# A minibinder against a MarR family regulator

The target was a MarR family winged helix-turn-helix transcriptional regulator from Micrococcales.

Target sequence: MKTDCYSTTIRSATRKVTGMYDAALKPAGITIAQLALLRRLSDETALSVEDLAKSAELERSTAARNVRLLEKQGLVSIGKSDSDRRAVTILLTTHGVETRHRSEPLWEQAQRDFEAKVGVDAANALRSLLQAV

Starting binder sequence: GYLRRMHYYFRRAVRALRRGNRRAARRAFYRFAYYFKAYQAELEYPDAELKILADELRDFARNGDEDGEDFEDYADAADNYISDLLA

A model of the two together, with the target as the first chain:
Amino acid sequence: MKTDCYSTTIRSATRKVTGMYDAALKPAGITIAQLALLRRLSDETALSVEDLAKSAELERSTAARNVRLLEKQGLVSIGKSDSDRRAVTILLTTHGVETRHRSEPLWEQAQRDFEAKVGVDAANALRSLLQAV
Amino acid sequence: GYLRRMHYYFRRAVRALRRGNRRAARRAFYRFAYYFKAYQAELEYPDAELKILADELRDFARNGDEDGEDFEDYADAADNYISDLLA
Repeated sequence: MKTDCYSTTIRSATRKVTGMYDAALKPAGITIAQLALLRRLSDETALSVEDLAKSAELERSTAARNVRLLEKQGLVSIGKSDSDRRAVTILLTTHGVETRHRSEPLWEQAQRDFEAKVGVDAANALRSLLQAV
Repeated sequence: GYLRRMHYYFRRAVRALRRGNRRAARRAFYRFAYYFKAYQAELEYPDAELKILADELRDFARNGDEDGEDFEDYADAADNYISDLLA
């Protein structure tokens, strides 16, 4: 059996790990990608779609789509900038804050499940190896 | 494979929606849905993001595009996501 390409192996592993985390977060009704966005948002300070996209290293269209999905779930509210009526600003709703809080123990369980699957020592070694790239 | 055919019918559905041809969009969506389900069945963990974008496509195909900018943001983001799976 040939040695698989490092890039292909990592991409395959990424899809599997993402699936595991998404499954763990299902009781909170969000994906790991959505949780990542909720962690970057605030219920006090509005953030523009452009700034969210920049900070999350997403294309603007991807950020815009994700924001609309979160708004449909009631997790964010979308407003307009006072200085630019075309600029969209984003705040967490109360439900968004609550969902983020509810997701934290689920995310922590996914962390533990990953360690149980590969072994704690192996998981720590993997983290160190990936930091070197 | 299933993923490549799924992508083909995704793009056909998007093209039909851009032309306002809801009947063609619904037909393409039904073909997309077949390959989407076949692909998801191969995975240990069904792809939740892919499920969400499939549900969005269904909604656009059934209800039409109420806001052209929202549809175009969706189409671009979803095509990028599926293309990355194929890479």

All structures and outcomes below were predicted by a structural model and, though plausible, have not been checked by experiment.

## Binder helices 3 and 4 and the loop before them

Trial 1 made four substitutions in the starting binder: Y45P, A48R, Y74S and N80K. Predicted binding was greatly reduced. Originally, loop residue Y45 lay against target G19 and M20, and A48 in helix 3 rested on target D22. In helix 4, Y74 grazed target R65 and N80 hydrogen-bonded to target E59. The variant could not be placed reliably on the target, so its contacts were unknown. Losing two aromatic rings may have mattered, but no single substitution could be blamed.

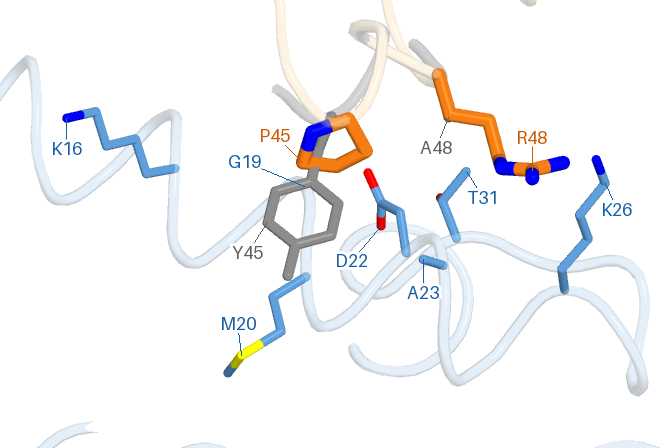
Y45P and A48R overlaid on the earlier pose near target G19, M20 and D22, with old side chains gray, new ones orange and target residues blue. Here and below, any dashes link polar atoms that lie close in one sampled model; some don't hold up in repeat predictions, and the text doesn't count them.

Trial 2, again from the starting design, combined A48D, E56R, A77D and D84F, and sharply reduced predicted binding. Binder E56 in helix 3 had formed a salt bridge with target R65, and D84 in helix 4 another with target R11. No dependable complex emerged once both acids were gone. Repulsion may have added to the loss, since R56 would have faced target R65 and D48 would have faced target D22.

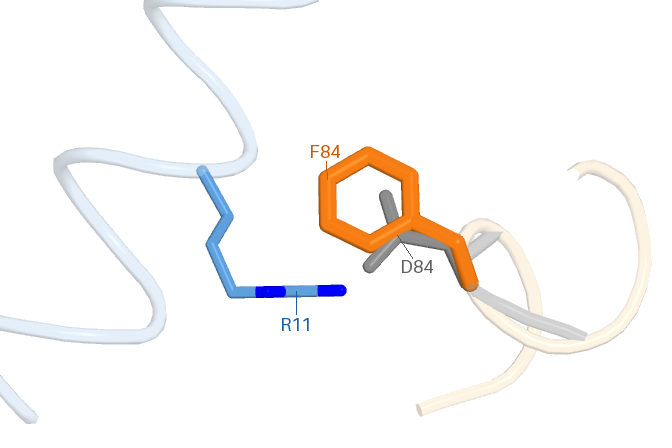
D84F overlaid on the earlier pose beside target R11.

Trial 3 paired D67Y with A77W. Predicted binding was reduced. Loop position 67 had no lasting contact with the target in either form. In helix 4, W77 lay against target T62 and R65 as alanine had, but binder D73 lost its contact with target A64, and D76 lost its hydrogen bond to target S61. The bulky indole plausibly pushed this stretch of helix away from the target.

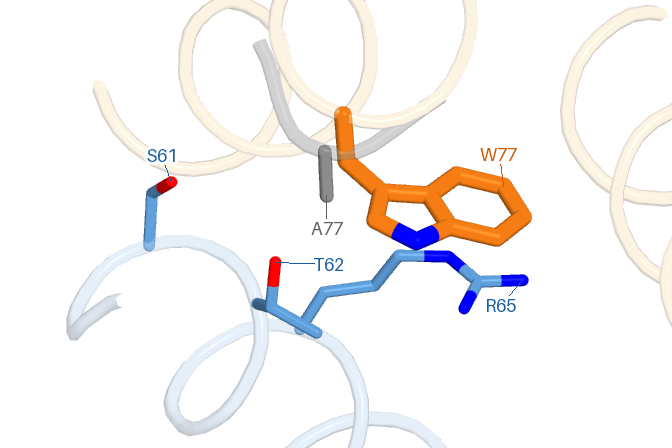
A77W with target S61, T62 and R65.

In trial 4, I52T and E56L reduced predicted binding by a wide margin. Both original helix 3 residues had touched target L69, and E56 had also paired with target R65. The variant's binding mode was uncertain. Threonine offers less hydrophobic surface than isoleucine and leucine cannot form a salt bridge, so either substitution could have contributed.

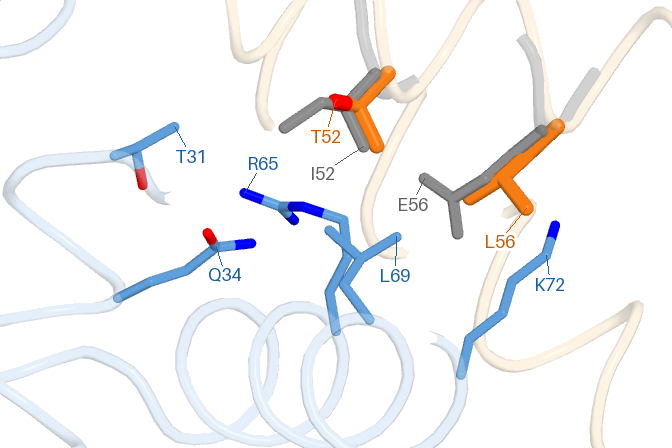
I52T and E56L with target T31, Q34, R65, L69 and K72.

Trial 5 introduced Y45F, E56S, D84V and A87L, and predicted binding was strongly reduced. The substitutions removed the hydroxyl of binder Y45 and the acids that had paired with target R65 and R11. They also enlarged the binder's terminal residue, which had only brushed target R11. The model found no convincing placement. The lost charge pairs were a reasonable, if unproven, explanation.

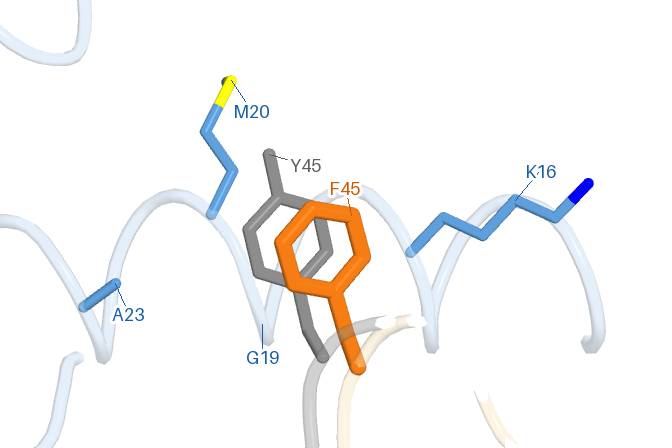
Y45F with target K16, G19, M20 and A23.

Trial 6 tested Y45W with E56H. The result was a large reduction in predicted binding, and the starting design remained the incumbent. No trustworthy new contacts could be read. Tryptophan may have fitted poorly where tyrosine had covered target G19 and M20, while histidine, usually neutral, would not have replaced glutamate's attraction to target R65.

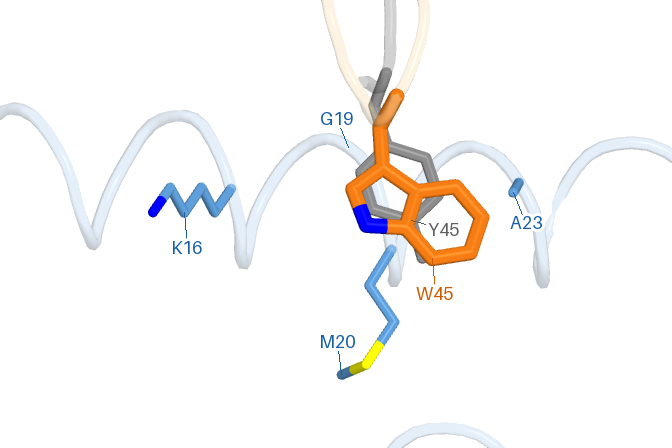
Y45W with target K16, G19, M20 and A23.

Trial 7 combined I52L and A77S. Predicted binding improved, and the variant became the incumbent. Binder S77 kept alanine's contacts with target T62 and R65 and added a hydrogen bond to T62. Where I52 had rested on target L69, L52 only skimmed target T31, Q34, R65 and L69. A small hydroxyl-bearing side chain beside a polar partner seemed the likelier source of the gain, though the two substitutions were not separated.

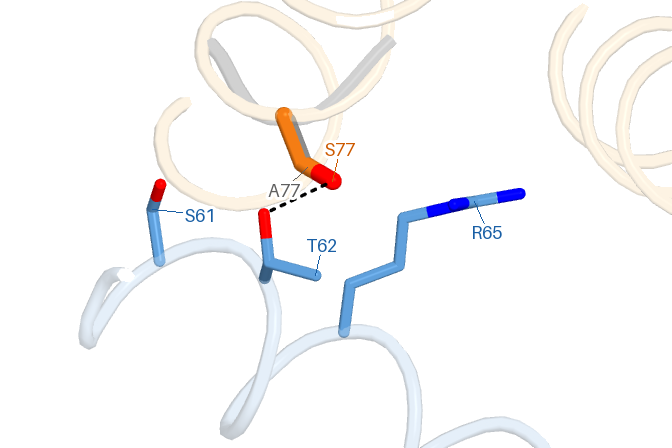
A77S with target S61, T62 and R65.

## Binder helix 4 and the C-terminus

Trial 8 made the single substitution D84P, which greatly reduced predicted binding. In the new incumbent, binder D84 made a backbone hydrogen bond to target R15 near the end of helix 4. The proline variant had no well-defined position on the target. Proline lacks an amide hydrogen and restricts the backbone, so it may have distorted this turn of the helix, besides removing a negative charge near target R11 and R15.

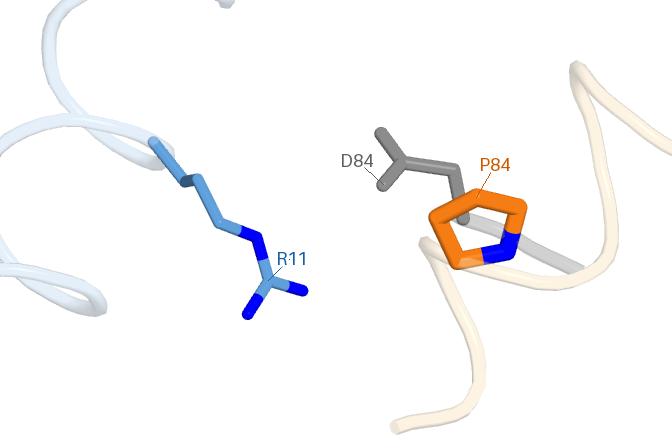
D84P overlaid on the earlier pose beside target R11.

With S77V and A87E in trial 9, predicted binding was reduced. Binder V77 touched target S61, T62 and R65 but lost the hydrogen bond to T62. Position 87 traded a backbone hydrogen bond to target R11 for a salt bridge, D84 gained a salt bridge with target R15, and L53 settled against target R65. Meanwhile, binder E56, D73 and D76 lost their packing against target R65, A64 and S61, respectively. New charge pairs at the binder's tail apparently did not make up for a poorer fit around position 77.

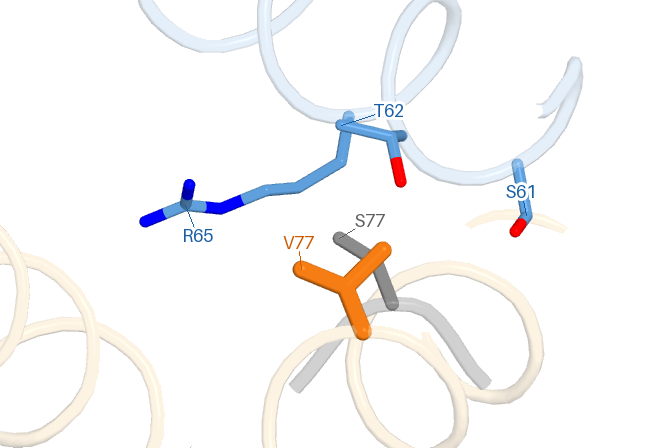
S77V with target S61, T62 and R65.

Trial 10 brought together Y45F, L53F, D84S and A87V. Predicted binding was sharply reduced. In the incumbent, Y45 covered target G19, M20 and A23, L53 grazed target R65, and D84 and A87 made backbone hydrogen bonds to target R15 and R11, respectively. The variant yielded no credible complex. Crowding at position 53, the missing tyrosine hydroxyl and the lost charge at 84 were all possible causes.

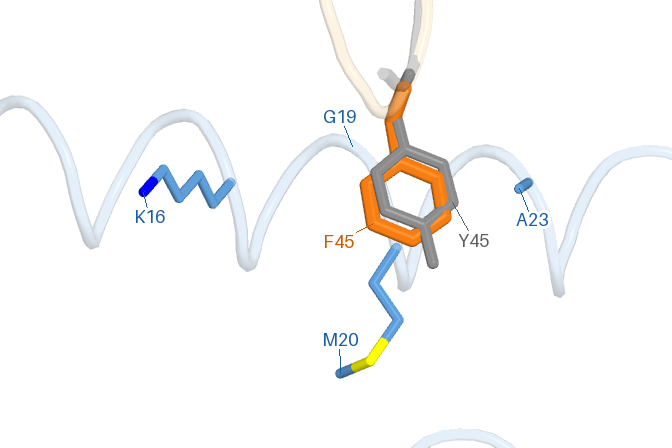
Y45F beside target K16, G19, M20 and A23.

Trial 11, D84E alone, left predicted binding essentially unchanged and was not carried forward. The longer acid formed a salt bridge with target R11 in place of the backbone hydrogen bond to target R15. This looked like an even exchange, suggesting that either acid suited this basic patch of the target.

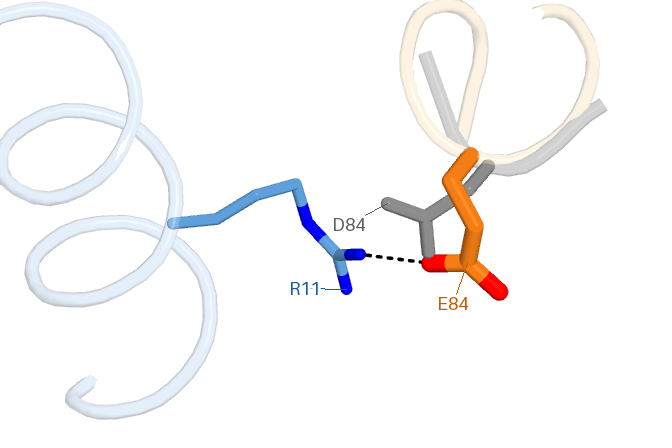
D84E with target R11.

Trial 12 tested D76E. Predicted binding was about the same, so the incumbent stayed. In helix 4, D76 had hydrogen-bonded to target S61 while sitting close to the like charge of target E59. E76 escaped that repulsion and still touched S61, but gave up the hydrogen bond. Elsewhere, binder D84 gained a salt bridge with target R15. The gains and the loss appeared to cancel.

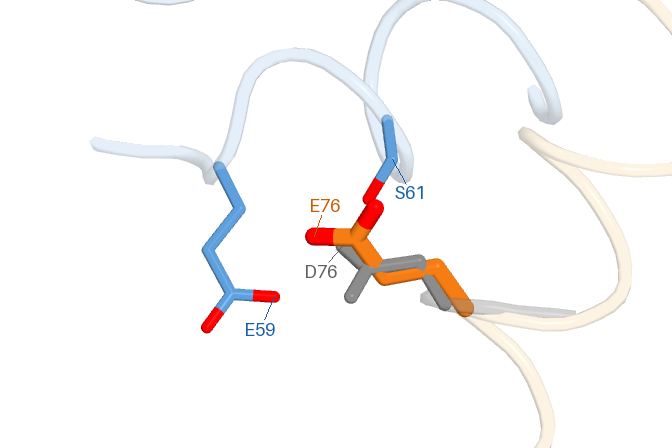
D76E with target E59 and S61.

## Binder helix 3 and its surroundings

Trial 13 introduced D65V, which improved predicted binding and was carried forward. Binder position 65 lay in the loop between helices 3 and 4, and neither aspartate nor valine made a persistent contact with the target. The gain belonged to this substitution alone, but the contacts did not explain it. An indirect effect on the loop's shape was one possibility.

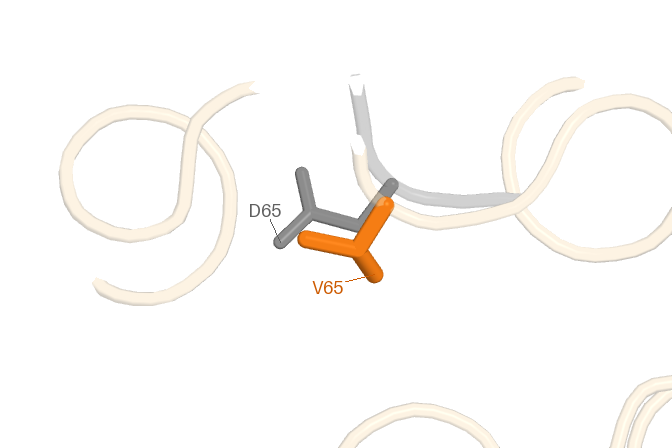
D65V in the binder, with no target residue near enough to be drawn.

In trial 14, Y45A, L52I, L85V and A87R greatly reduced predicted binding relative to the new incumbent. Binder Y45 had lain against target G19 and A23, and L85 against target R15, while L52 and A87 made only glancing contacts. The variant's placement was unresolved. Alanine removed the ring at 45, and R87 would have brought a positive charge near target R11. Either could have hurt, as could the other two changes.

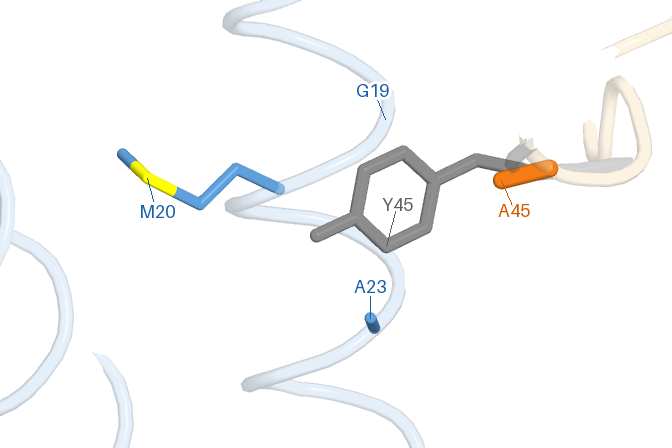
Y45A overlaid on the earlier pose near target G19, M20 and A23.

Trial 15 made only E49W, and predicted binding was strongly reduced. In the incumbent, E49 in helix 3 formed a salt bridge with target R65. With tryptophan there, the model could not settle on a bound arrangement. The lone substitution showed that this position was sensitive, although it did not distinguish the loss of charge from the addition of bulk.

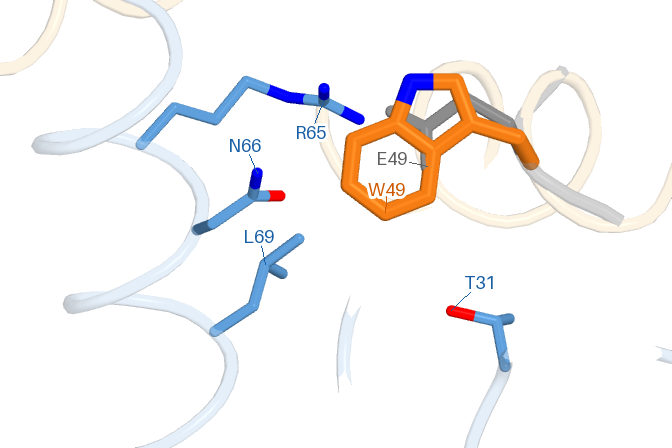
E49W overlaid on the earlier pose near target T31, R65, N66 and L69.

Trial 16 paired E49M with L85R and produced a large reduction in predicted binding. Flexible but uncharged, methionine could not have kept the salt bridge to target R65. Arginine at 85 would have put a positive charge where leucine had rested on target R15. No reliable complex was available to inspect. The result fitted a need for an acid at 49, but L85R could also have been responsible.

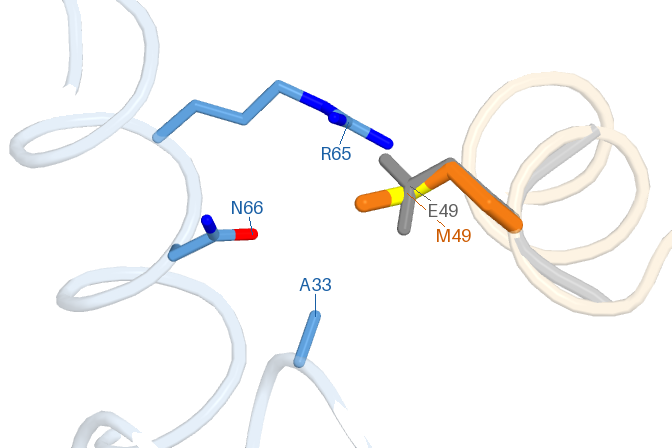
E49M overlaid on the earlier pose near target A33, R65 and N66.

## The target helix bearing R65 and R68

Trial 17 tested E42Q and S77E. Predicted binding was sharply reduced. Position 42 in binder helix 2 had no regular contact with the target before or after. E77 still lay against target T62 and R65, but the hydrogen bond to T62 disappeared, and neighboring D76 lost both its packing and its hydrogen bond with target S61. As with tryptophan and valine, a residue larger than serine seemed to dislodge its neighbors, even though its charge complemented target R65.

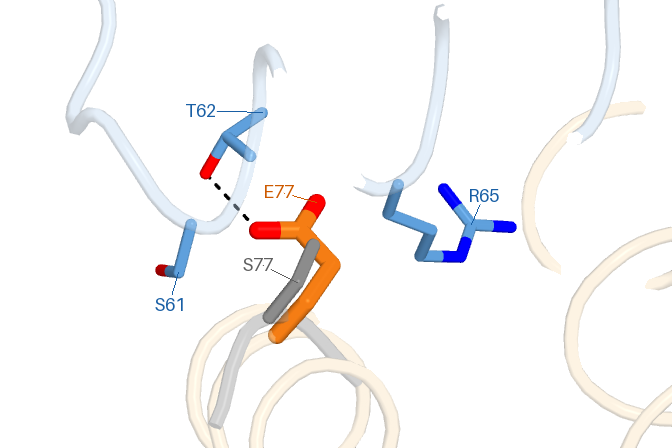
S77E with target S61, T62 and R65.

Trial 18 combined M6I, L53I, D70A and L85Q. Predicted binding improved, and all four entered the incumbent. Position 6 in helix 1 still made no stable target contact, and I53 grazed target R65 as leucine had. In helix 4, A70 kept the contact with target R68, while Q85 touched target R15 more lightly than leucine had. Binder Y74 newly packed against target R65. A small adjustment of helix 4 might have accounted for the gain, but no one substitution could take the credit.

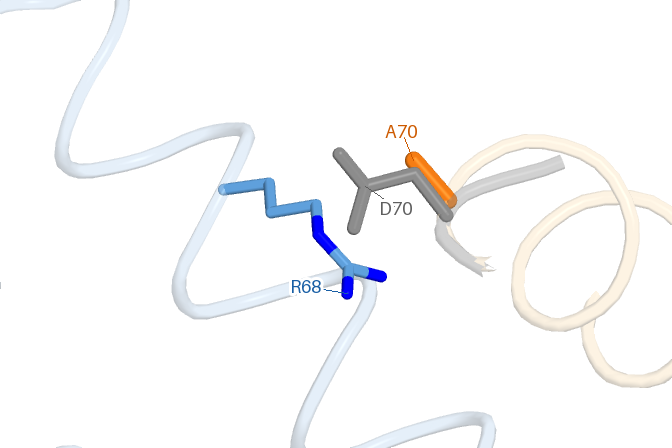
D70A with target R68.

In trial 19, E49D reduced predicted binding, and the incumbent was retained. The salt bridge from binder position 49 to target R65 was lost, and D49 instead sat near the like charge of target D22. Aspartate is one methylene shorter than glutamate and probably could not reach the arginine. Together with the tryptophan and methionine variants, this suggested that the position needed both negative charge and length.

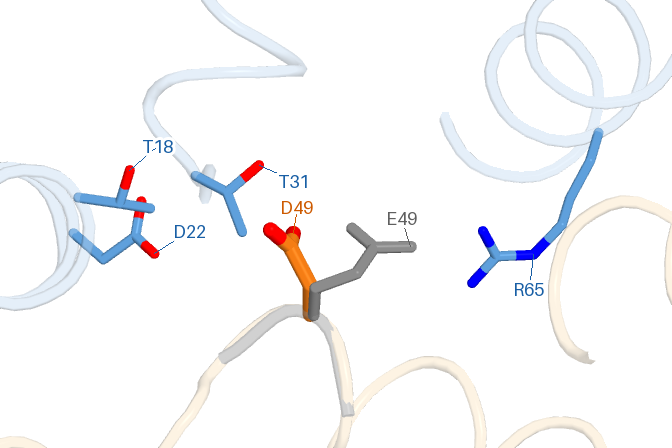
E49D with target T18, D22, T31 and R65.

## The whole interface

The best design was the one from trial 18, carrying M6I, I52L, L53I, D65V, D70A, A77S and L85Q. Its predicted binding was greatly improved over the start, and its interface was modelled with confidence.

Final binder sequence: GYLRRIHYYFRRAVRALRRGNRRAARRAFYRFAYYFKAYQAELEYPDAELKLIADELRDFARNGVEDGEAFEDYADSADNYISDQLA

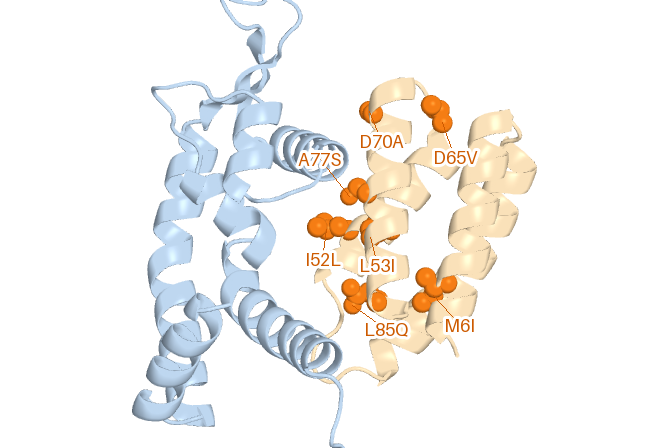
The whole final complex, with the target pale blue, the binder pale orange and the side chains that differ from the start shown as orange spheres.

The predictions favored a binder that surrounded target R65. From helix 3, E49 and E56 both formed salt bridges with it, and E56 also lay against target L69. From helix 4, Y74 packed against the same arginine, and S77 hydrogen-bonded to both target T62 and R65. Single substitutions supported glutamate at 49. The cases for glutamate at 56 and a small hydrogen-bonding side chain at 77 were consistent but rested on combined substitutions.

Around that center, the favored design used mostly acidic and polar side chains. Binder D59 paired with target K72 and D73 with target R68, while D76 and N80 hydrogen-bonded to target S61 and E59, respectively. Alanine sufficed at binder 48 and 70, against target D22 and R68. Binder Y45 covered target G19, M20 and A23, a nonpolar patch suited to a flat ring. Every variant that replaced it fared much worse, although each carried other changes. Position 84 accepted either acid, and valine was preferred to aspartate at binder loop position 65 for reasons the contacts did not reveal.

The predictions argued against shortening or neutralizing binder E49 and against proline at 84. Less directly, they disfavored replacing Y45 or E56, putting anything larger than serine at 77, and adding positive charge opposite the target's arginines. Extra salt bridges at the binder's tail did not come with improved predicted binding, so preserving the fit around target S61, T62 and R65 appeared to matter more.